# Fitting a nanobody to a Nostocales excisionase

This site on an excisionase from Nostocales poses a problem of mixed chemistry. Its helices and a neighbouring loop display leucine, isoleucine and methionine among glutamates, histidines and a lysine, so a binder has to cover nonpolar surface while accommodating polar groups. All structures and effects on binding here are computational predictions, not measurements.

Target sequence: MDVKGKEVFMSFTFCNKHVLAQRLGYSPHTLKAIRQRGDWLEGIHYIRPNGNSRVIRYNLDLCLNWFANQNNPNAHHKEIERYLMSLEGEKRRKSR

Starting nanobody: QVQLQESGGGLVQPGGSLRLSCAASGFTSSVKYMSWVRQAPGEGREWVSSIYIKGGSTYYADSVKGRFTIARDNVKNTLYLLMDSLKSDDTAVYYCARVDLIDGELTLSWGQGTQVTVSS

This is the structural model for those sequences.
Amino acid sequence: MDVKGKEVFMSFTFCNKHVLAQRLGYSPHTLKAIRQRGDWLEGIHYIRPNGNSRVIRYNLDLCLNWFANQNNPNAHHKEIERYLMSLEGEKRRKSR
Amino acid sequence: QVQLQESGGGLVQPGGSLRLSCAASGFTSSVKYMSWVRQAPGEGREWVSSIYIKGGSTYYADSVKGRFTIARDNVKNTLYLLMDSLKSDDTAVYYCARVDLIDGELTLSWGQGTQVTVSS
């Protein structure tokens, strides 16, 4: 079955805590608070590469979208679904 | 690994109600996020509703807010979508999706879909 075809295939960029904090106007400690209160989900808004629990990489595009849409969570959840669909397309290419 | 099976679709009249279920086969406790999406004929997939497993926060597309309710039975590991006040525009195949985090890797699973048809 074909992955949902989109005319433009979006890519998502990951960054470290310092880049994201600077882009949002927050401190890195604030990023931790956002994760801990559940606004950001591991695997979606951030990952821990190589199983290293000290190192966190943030999905820059999703976190910026979250910030821009704090008063419109519907818009942010549309972007989460778009990200998930892009992962399904990449998974199918790699499994071939 | 995880397989999802939707059920509860059918033909209903405008104003009617349905309850969709999404049962998981293949046990896992790593779930982070579940959602319902739908696809009408000739259209792309449209997000309908989501639930964050941590905290239980729920979210709805504007087109369904106030009419649909997402719920999860944590014991049975089953996701529901309660649909009230159905309209012809709700006619679509409804899919559930599930995001798991296993060994630091995100796994996205989709069901086969269940047809909902709203017509007089």
């Amino acid at each position: 079955m074909d992955v949902k075809g989109k005319e433009v295939f979006m890519s998502f960029t990951f960054c470290n805590k310092h880049v994201l904090a600077q882009r949002l106007g927050y401190s890195p400690h604030t990023l931790k608070a956002i994760r801990q209160r559940g606004d950001w989900l591991e695997g979606i808004h951030y990952i821990r590469p190589n199983g290293n629990s000290r190192v966190i990489r943030y999905n820059l595009d999703l976190c910026l979208n979250w910030f821009a849409n704090q008063n419109n969570p519907n818009a942010h959840h549309k972007e989460i679904e778009r990200y998930l669909m892009s992962l399904e397309g990449e998974k199918r290419r790699k499994s071939r | 690994q995880v397989q999802l099976q939707e059920s509860g679709g059918g033909l209903v009249q405008p104003g009617g109600s349905l309850r969709l279920s999404c049962a998981a086969s293949g046990f896992t406790s790593s779930v982070k996020y579940m959602s319902w999406v739908r696809q009408a004929p000739g259209e792309g997939r449209e997000w309908v509703s989501s639930i964050y497993i941590k905290g239980g926060s729920t979210y709805y597309a504007d087109s369904v807010k106030g009419r649909f309710t997402i719920a999860r039975d944590n014991v049975k590991n089953t996701l529901y979508l309660l649909m009230d006040s159905l309209k012809s525009d709700d006619t679509a195949v409804y899919y559930c999706a599930r995001v798991d985090l296993i060994d630091g890797e995100l796994t996205l699973s989709w069901g086969q879909g269940t047809q909902v048809t709203v017509s007089s």

Numbering is sequential along each chain. Initially, binder Y33 in CDR1 lies against target L41, I44, I80, E81 and L84, while Y52 and Y59 in CDR2 meet target H77. CDR3 covers target E42 to I44, L84 and L87, and the binder's framework adds R45, W47, D62 and W110.

## Step 1: Y33N/Y59L

Predicted affinity class for Y33N/Y59L: severely compromised. Before the edits, binder Y33 hydrogen-bonds to target E81 and Y59 rests on target P73 and H77. The variant cannot be placed reliably. Losing both rings plausibly removes too much packing, and the start remains the working design.

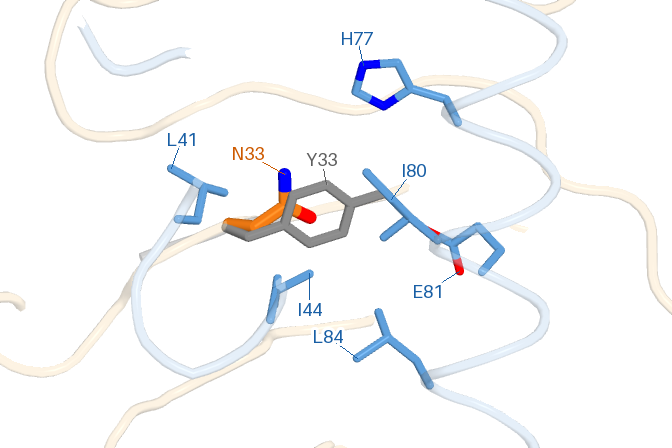
Y33N laid onto the earlier pose near target L41, I44, E81 and L84, with the old side chain gray, the new one orange and target residues blue. Here and below, any dashes link polar atoms that lie close in one sampled model; the text counts only contacts that most of the models share.

## Step 2: K32F/L108T

The K32F/L108T variant probably binds far worse, by this prediction. Binder K32 in CDR1 only grazes target L41 and E42, while L108 in CDR3 covers target L84. Small, polar threonine may suit that leucine poorly, but without a dependable pose neither edit can be singled out.

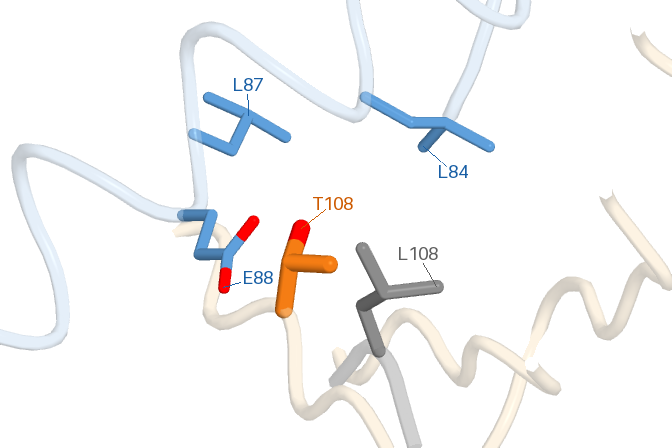
L108T beside target L84, L87 and E88.

## Step 3: K54Y/L108V

With K54Y/L108V engineered in, the target is expected to find an essentially unchanged partner. Binder position 54 in CDR2 loses its hydrogen bond to the target Q36 backbone, V108 still reaches target L84, and W110 gains target E88. That bond looks dispensable here. Neither edit is kept.

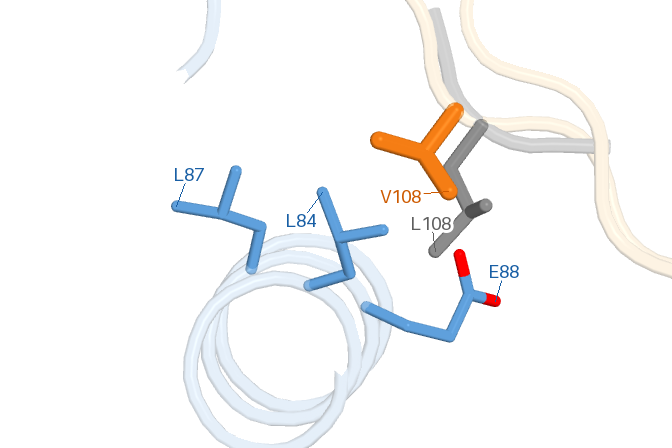
L108V beside target L84, L87 and E88.

## Step 4: Y59D/L106H

With Y59D/L106H, the modelled binder appears to bind much less tightly. Aspartate puts a charge where binder Y59 meets target P73 and H77, and histidine adds polarity where L106 in CDR3 meets target G43 and L87. Either could disrupt packing, and no credible pose emerges.

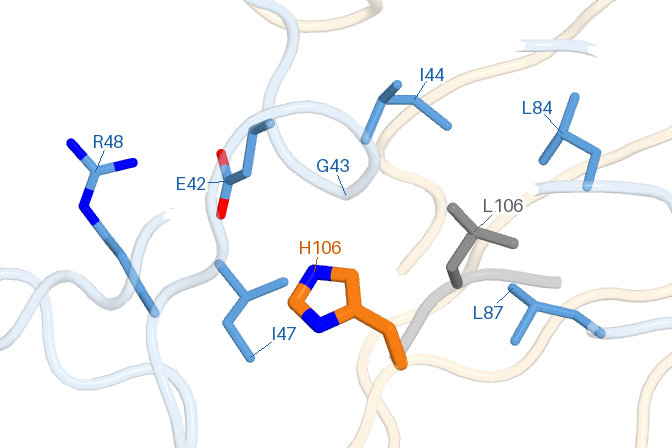
L106H near target G43, I44, L84 and L87.

## Step 5: L106V

The L106V variant is a stronger predicted binder than the working design, and replaces it. Valine touches the same target residues as leucine, G43 and L87, so the contacts do not explain the gain. A shorter, less flexible side chain may simply fit more easily.

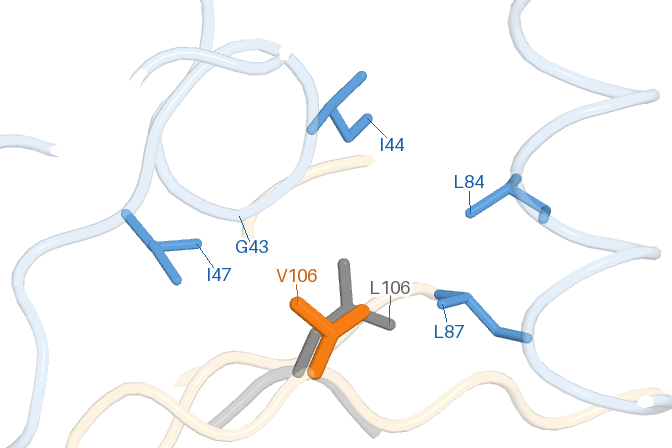
L106V near target G43, I44, L84 and L87.

## Step 6: S50K/G104L

Computed affinity class for S50K/G104L: heavily compromised. Binder S50 in CDR2 just brushes target H77, and G104 in CDR3 skims target I47, R48, N50 and G51. The variant's placement is uncertain. These positions may lack room for larger side chains, or the loop may need glycine's flexibility.

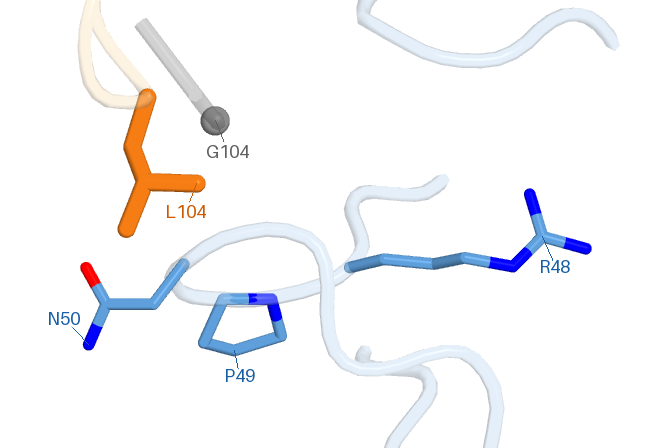
G104L beside target R48, P49 and N50.

## Step 7: V99S/G104V

The V99S/G104V variant is predicted to bind far worse. Binder V99 in CDR3 offers target L84 a nonpolar surface that serine would diminish, and glycine 104 is again replaced. No reliable pose results. Both losses involving G104 fit a need for glycine, though neither isolates it.

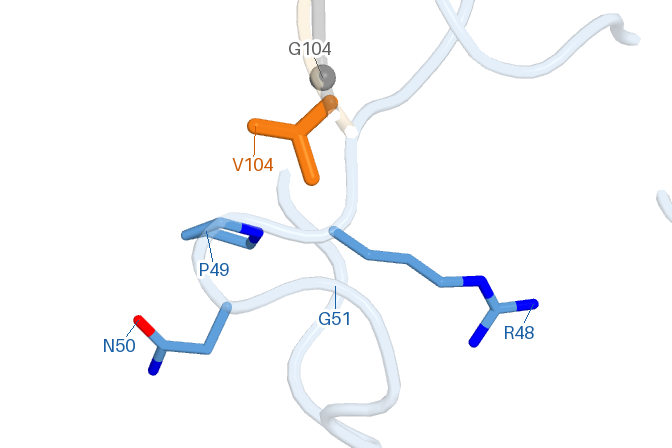
G104V beside target R48, P49, N50 and G51.

## Step 8: S50Q/Y52H

If S50Q/Y52H is introduced, the target is expected to find a much looser partner. Binder Y52 spans target L41 and H77, with S50 at the edge of that histidine. The new contacts cannot be assigned, but crowding at 50 or a smaller, more polar ring at 52 could be responsible.

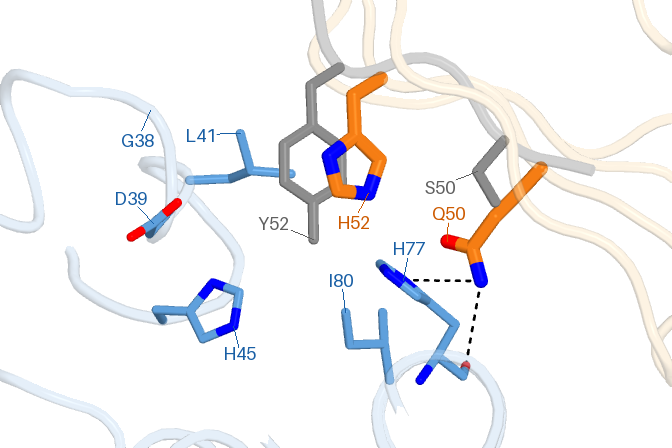
Y52H and S50Q near target L41, H45, H77 and I80.

## Step 9: G55S/L108Y

With G55S/L108Y, the binder appears to bind more tightly in the prediction. Where binder L108 touches only target L84, tyrosine also reaches M85 and hydrogen-bonds to E81. Position 55 in CDR2 has no persistent contact before or after. The contacts point toward tyrosine without isolating it, and both edits enter the working design.

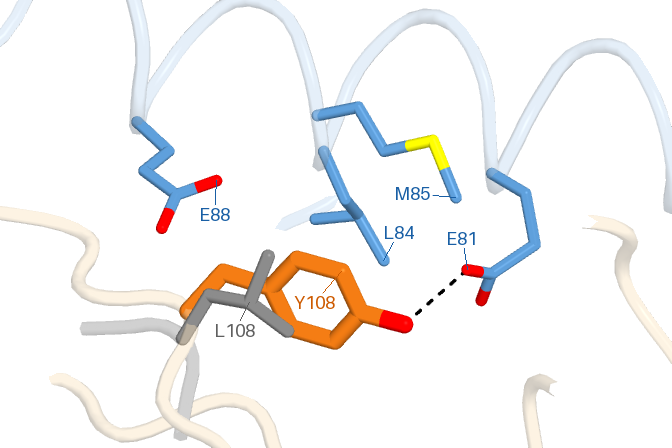
L108Y beside target E81, L84, M85 and E88.

## Step 10: Y33F/Y59F

The Y33F/Y59F variant is about level with the working design in predicted binding. Binder F33 loses target L41, I44 and the E81 hydrogen bond, keeps I80 and L84, and adds H77. Binder F59 keeps target P73 and H77 and gains N74, which binder W47 releases. Binder S50 now hydrogen-bonds to target H77 and E81, perhaps compensating for the missing hydroxyls. Neither edit is kept.

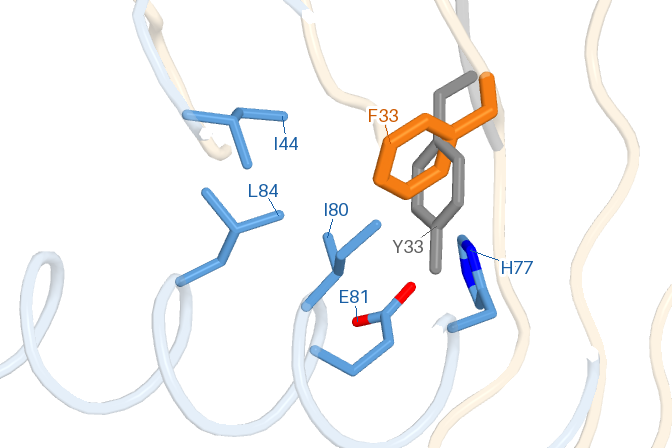
Y33F near target H77, I80, E81 and L84, with the old binder laid onto the new pose.

## Step 11: Y59S/D103L

Predicted affinity class for Y59S/D103L: compromised. Binder S59 hydrogen-bonds to target H77 but no longer covers P73. In CDR3, L103 retains aspartate's packing and backbone hydrogen bond with target N50. The lost ring against proline seems the likelier cause.

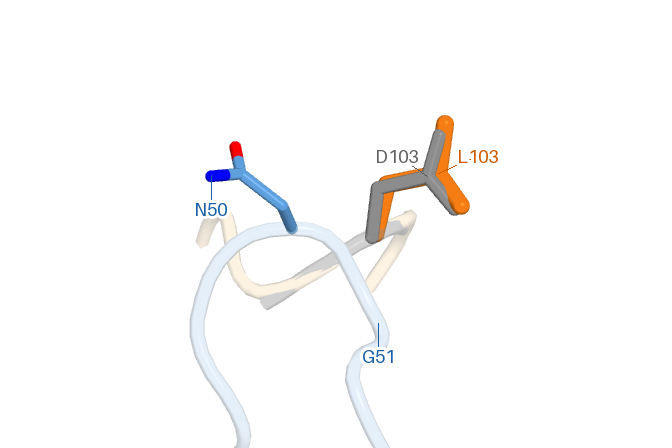
D103L beside target N50 and G51.

## Step 12: Y52F/Y108M

The Y52F/Y108M variant probably binds far worse, as modelled. Binder F52 keeps target L41 and H77 and adds I80, but loses the hydrogen bond to H77. Binder M108 retains only target L84, giving up E81 and M85. A new backbone hydrogen bond from binder Y60 to target N74 apparently does not compensate.

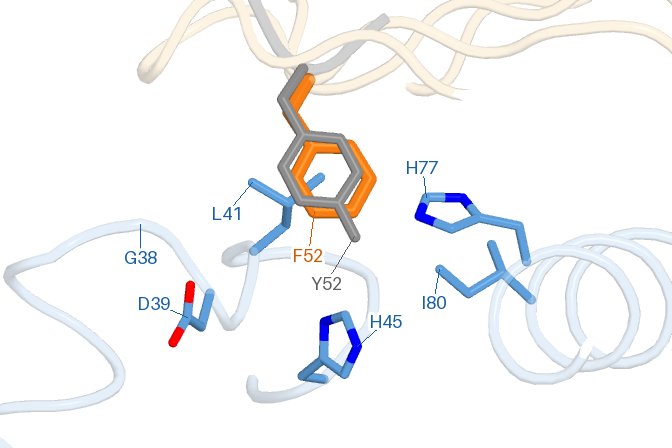
Y52F near target L41, H45, H77 and I80.

## Step 13: S35M/L101Y

With S35M/L101Y built in, the target is predicted to find a looser partner. In CDR1, M35 trades serine's hydrogen bond to target E81 for contact with L84. In CDR3, Y101 keeps target E42 and G43, adds I47 and bonds to the R48 backbone. Binder K32 gains a salt bridge to target E42, while binder W110 loses target E88. Added contacts need not mean a better fit, and methionine may be too bulky here.

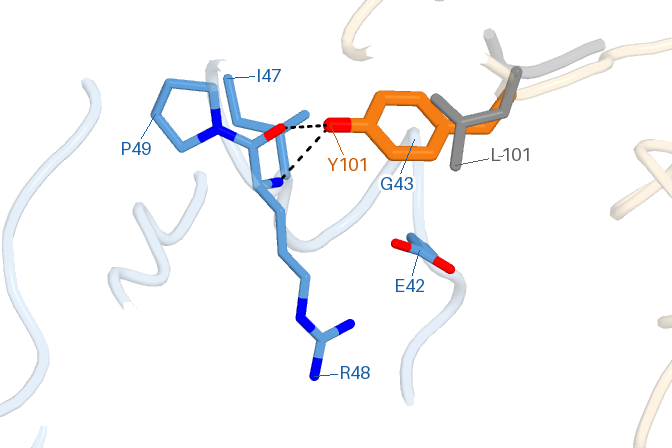
L101Y near target E42, G43, I47 and R48.

## Step 14: Y33M/Y108L

With Y33M/Y108L, the modelled binder appears to bind more tightly, and this becomes the working design. Binder M33 touches only target L41, the restored L108 only target L84, and both tyrosine bonds to target E81 disappear.

Elsewhere, binder W47 exchanges target E81 for P73, and binder R45 leaves target M85. Binder S55 and E105 gain target G38 and K91, respectively. The local losses do not explain the improvement, but the wider changes suggest that the nanobody settles differently.

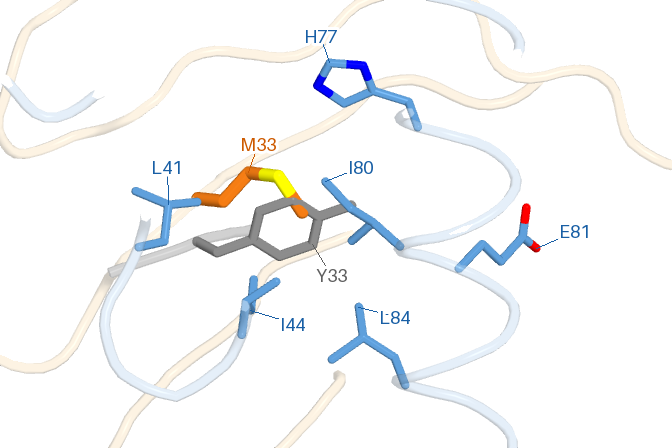
Y33M near target L41, I44, I80, E81 and L84.

## Step 15: M33N/Y59S

The M33N/Y59S variant is a far weaker predicted binder than the working design. Short polar side chains replace binder M33 against target L41 and binder Y59 against target P73 and H77, leaving no trustworthy pose. As in step 1, lost nonpolar coverage is a plausible cause.

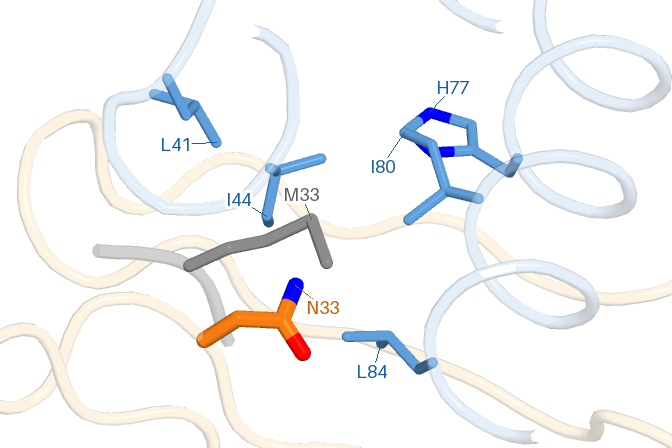
M33N near target L41, I44, H77 and I80.

## Step 16: Y59H/E105R

Computed affinity class for Y59H/E105R: compromised. Binder H59 keeps target H77 but loses P73. In CDR3, E105 forms a salt bridge with target K91, whereas arginine, now matching the lysine's charge, makes no lasting contact. Either loss could matter, and the working design stands.

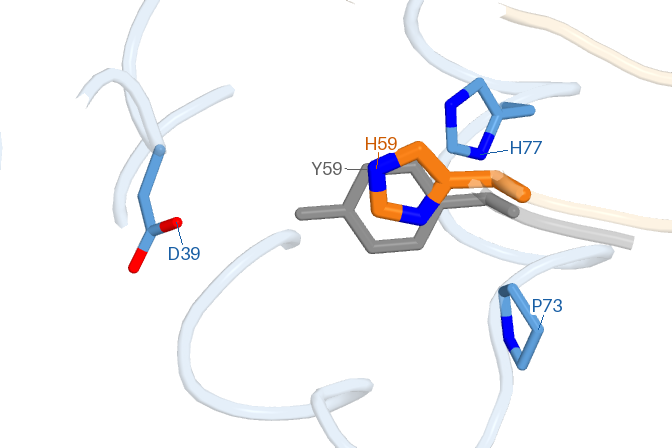
Y59H beside target D39, P73 and H77.

## The resulting design

The best design comes from step 14 and carries Y33M/G55S/L106V relative to the start. Its predicted binding is far better, and its interface is modelled with confidence.

Final sequence: QVQLQESGGGLVQPGGSLRLSCAASGFTSSVKMMSWVRQAPGEGREWVSSIYIKSGSTYYADSVKGRFTIARDNVKNTLYLLMDSLKSDDTAVYYCARVDLIDGEVTLSWGQGTQVTVSS

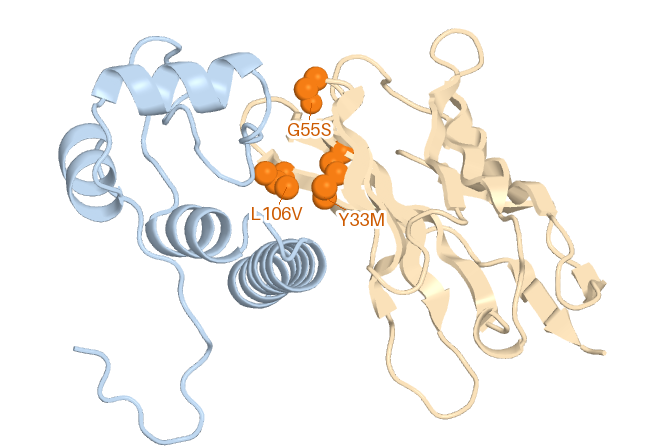
The whole complex, with the target pale blue, the binder pale orange and the Y33M/G55S/L106V side chains as orange spheres.

## What this target wants

The predictions favor aliphatic binder side chains over the nonpolar patch: M33 on target L41, V99 on I44 and L84, V106 on G43 and L87, and L108 on L84. Only L106V is tested alone. Positions 33 and 108 also accommodate aromatic rings.

Around target P73 and H77, they favor binder W47, Y52 with its hydrogen-bonding hydroxyl, and tyrosine or phenylalanine at 59. Binder S55, L101 and W110 extend the coverage, and acidic E105 complements target K91.

The predictions argue against small polar or charged replacements at binder 33, 59, 99 and 108, histidine at 52, 59 or 106, larger residues at 35, 50 and 104, and a positive charge at 105. Each of these cautions rests on paired edits and remains an inference.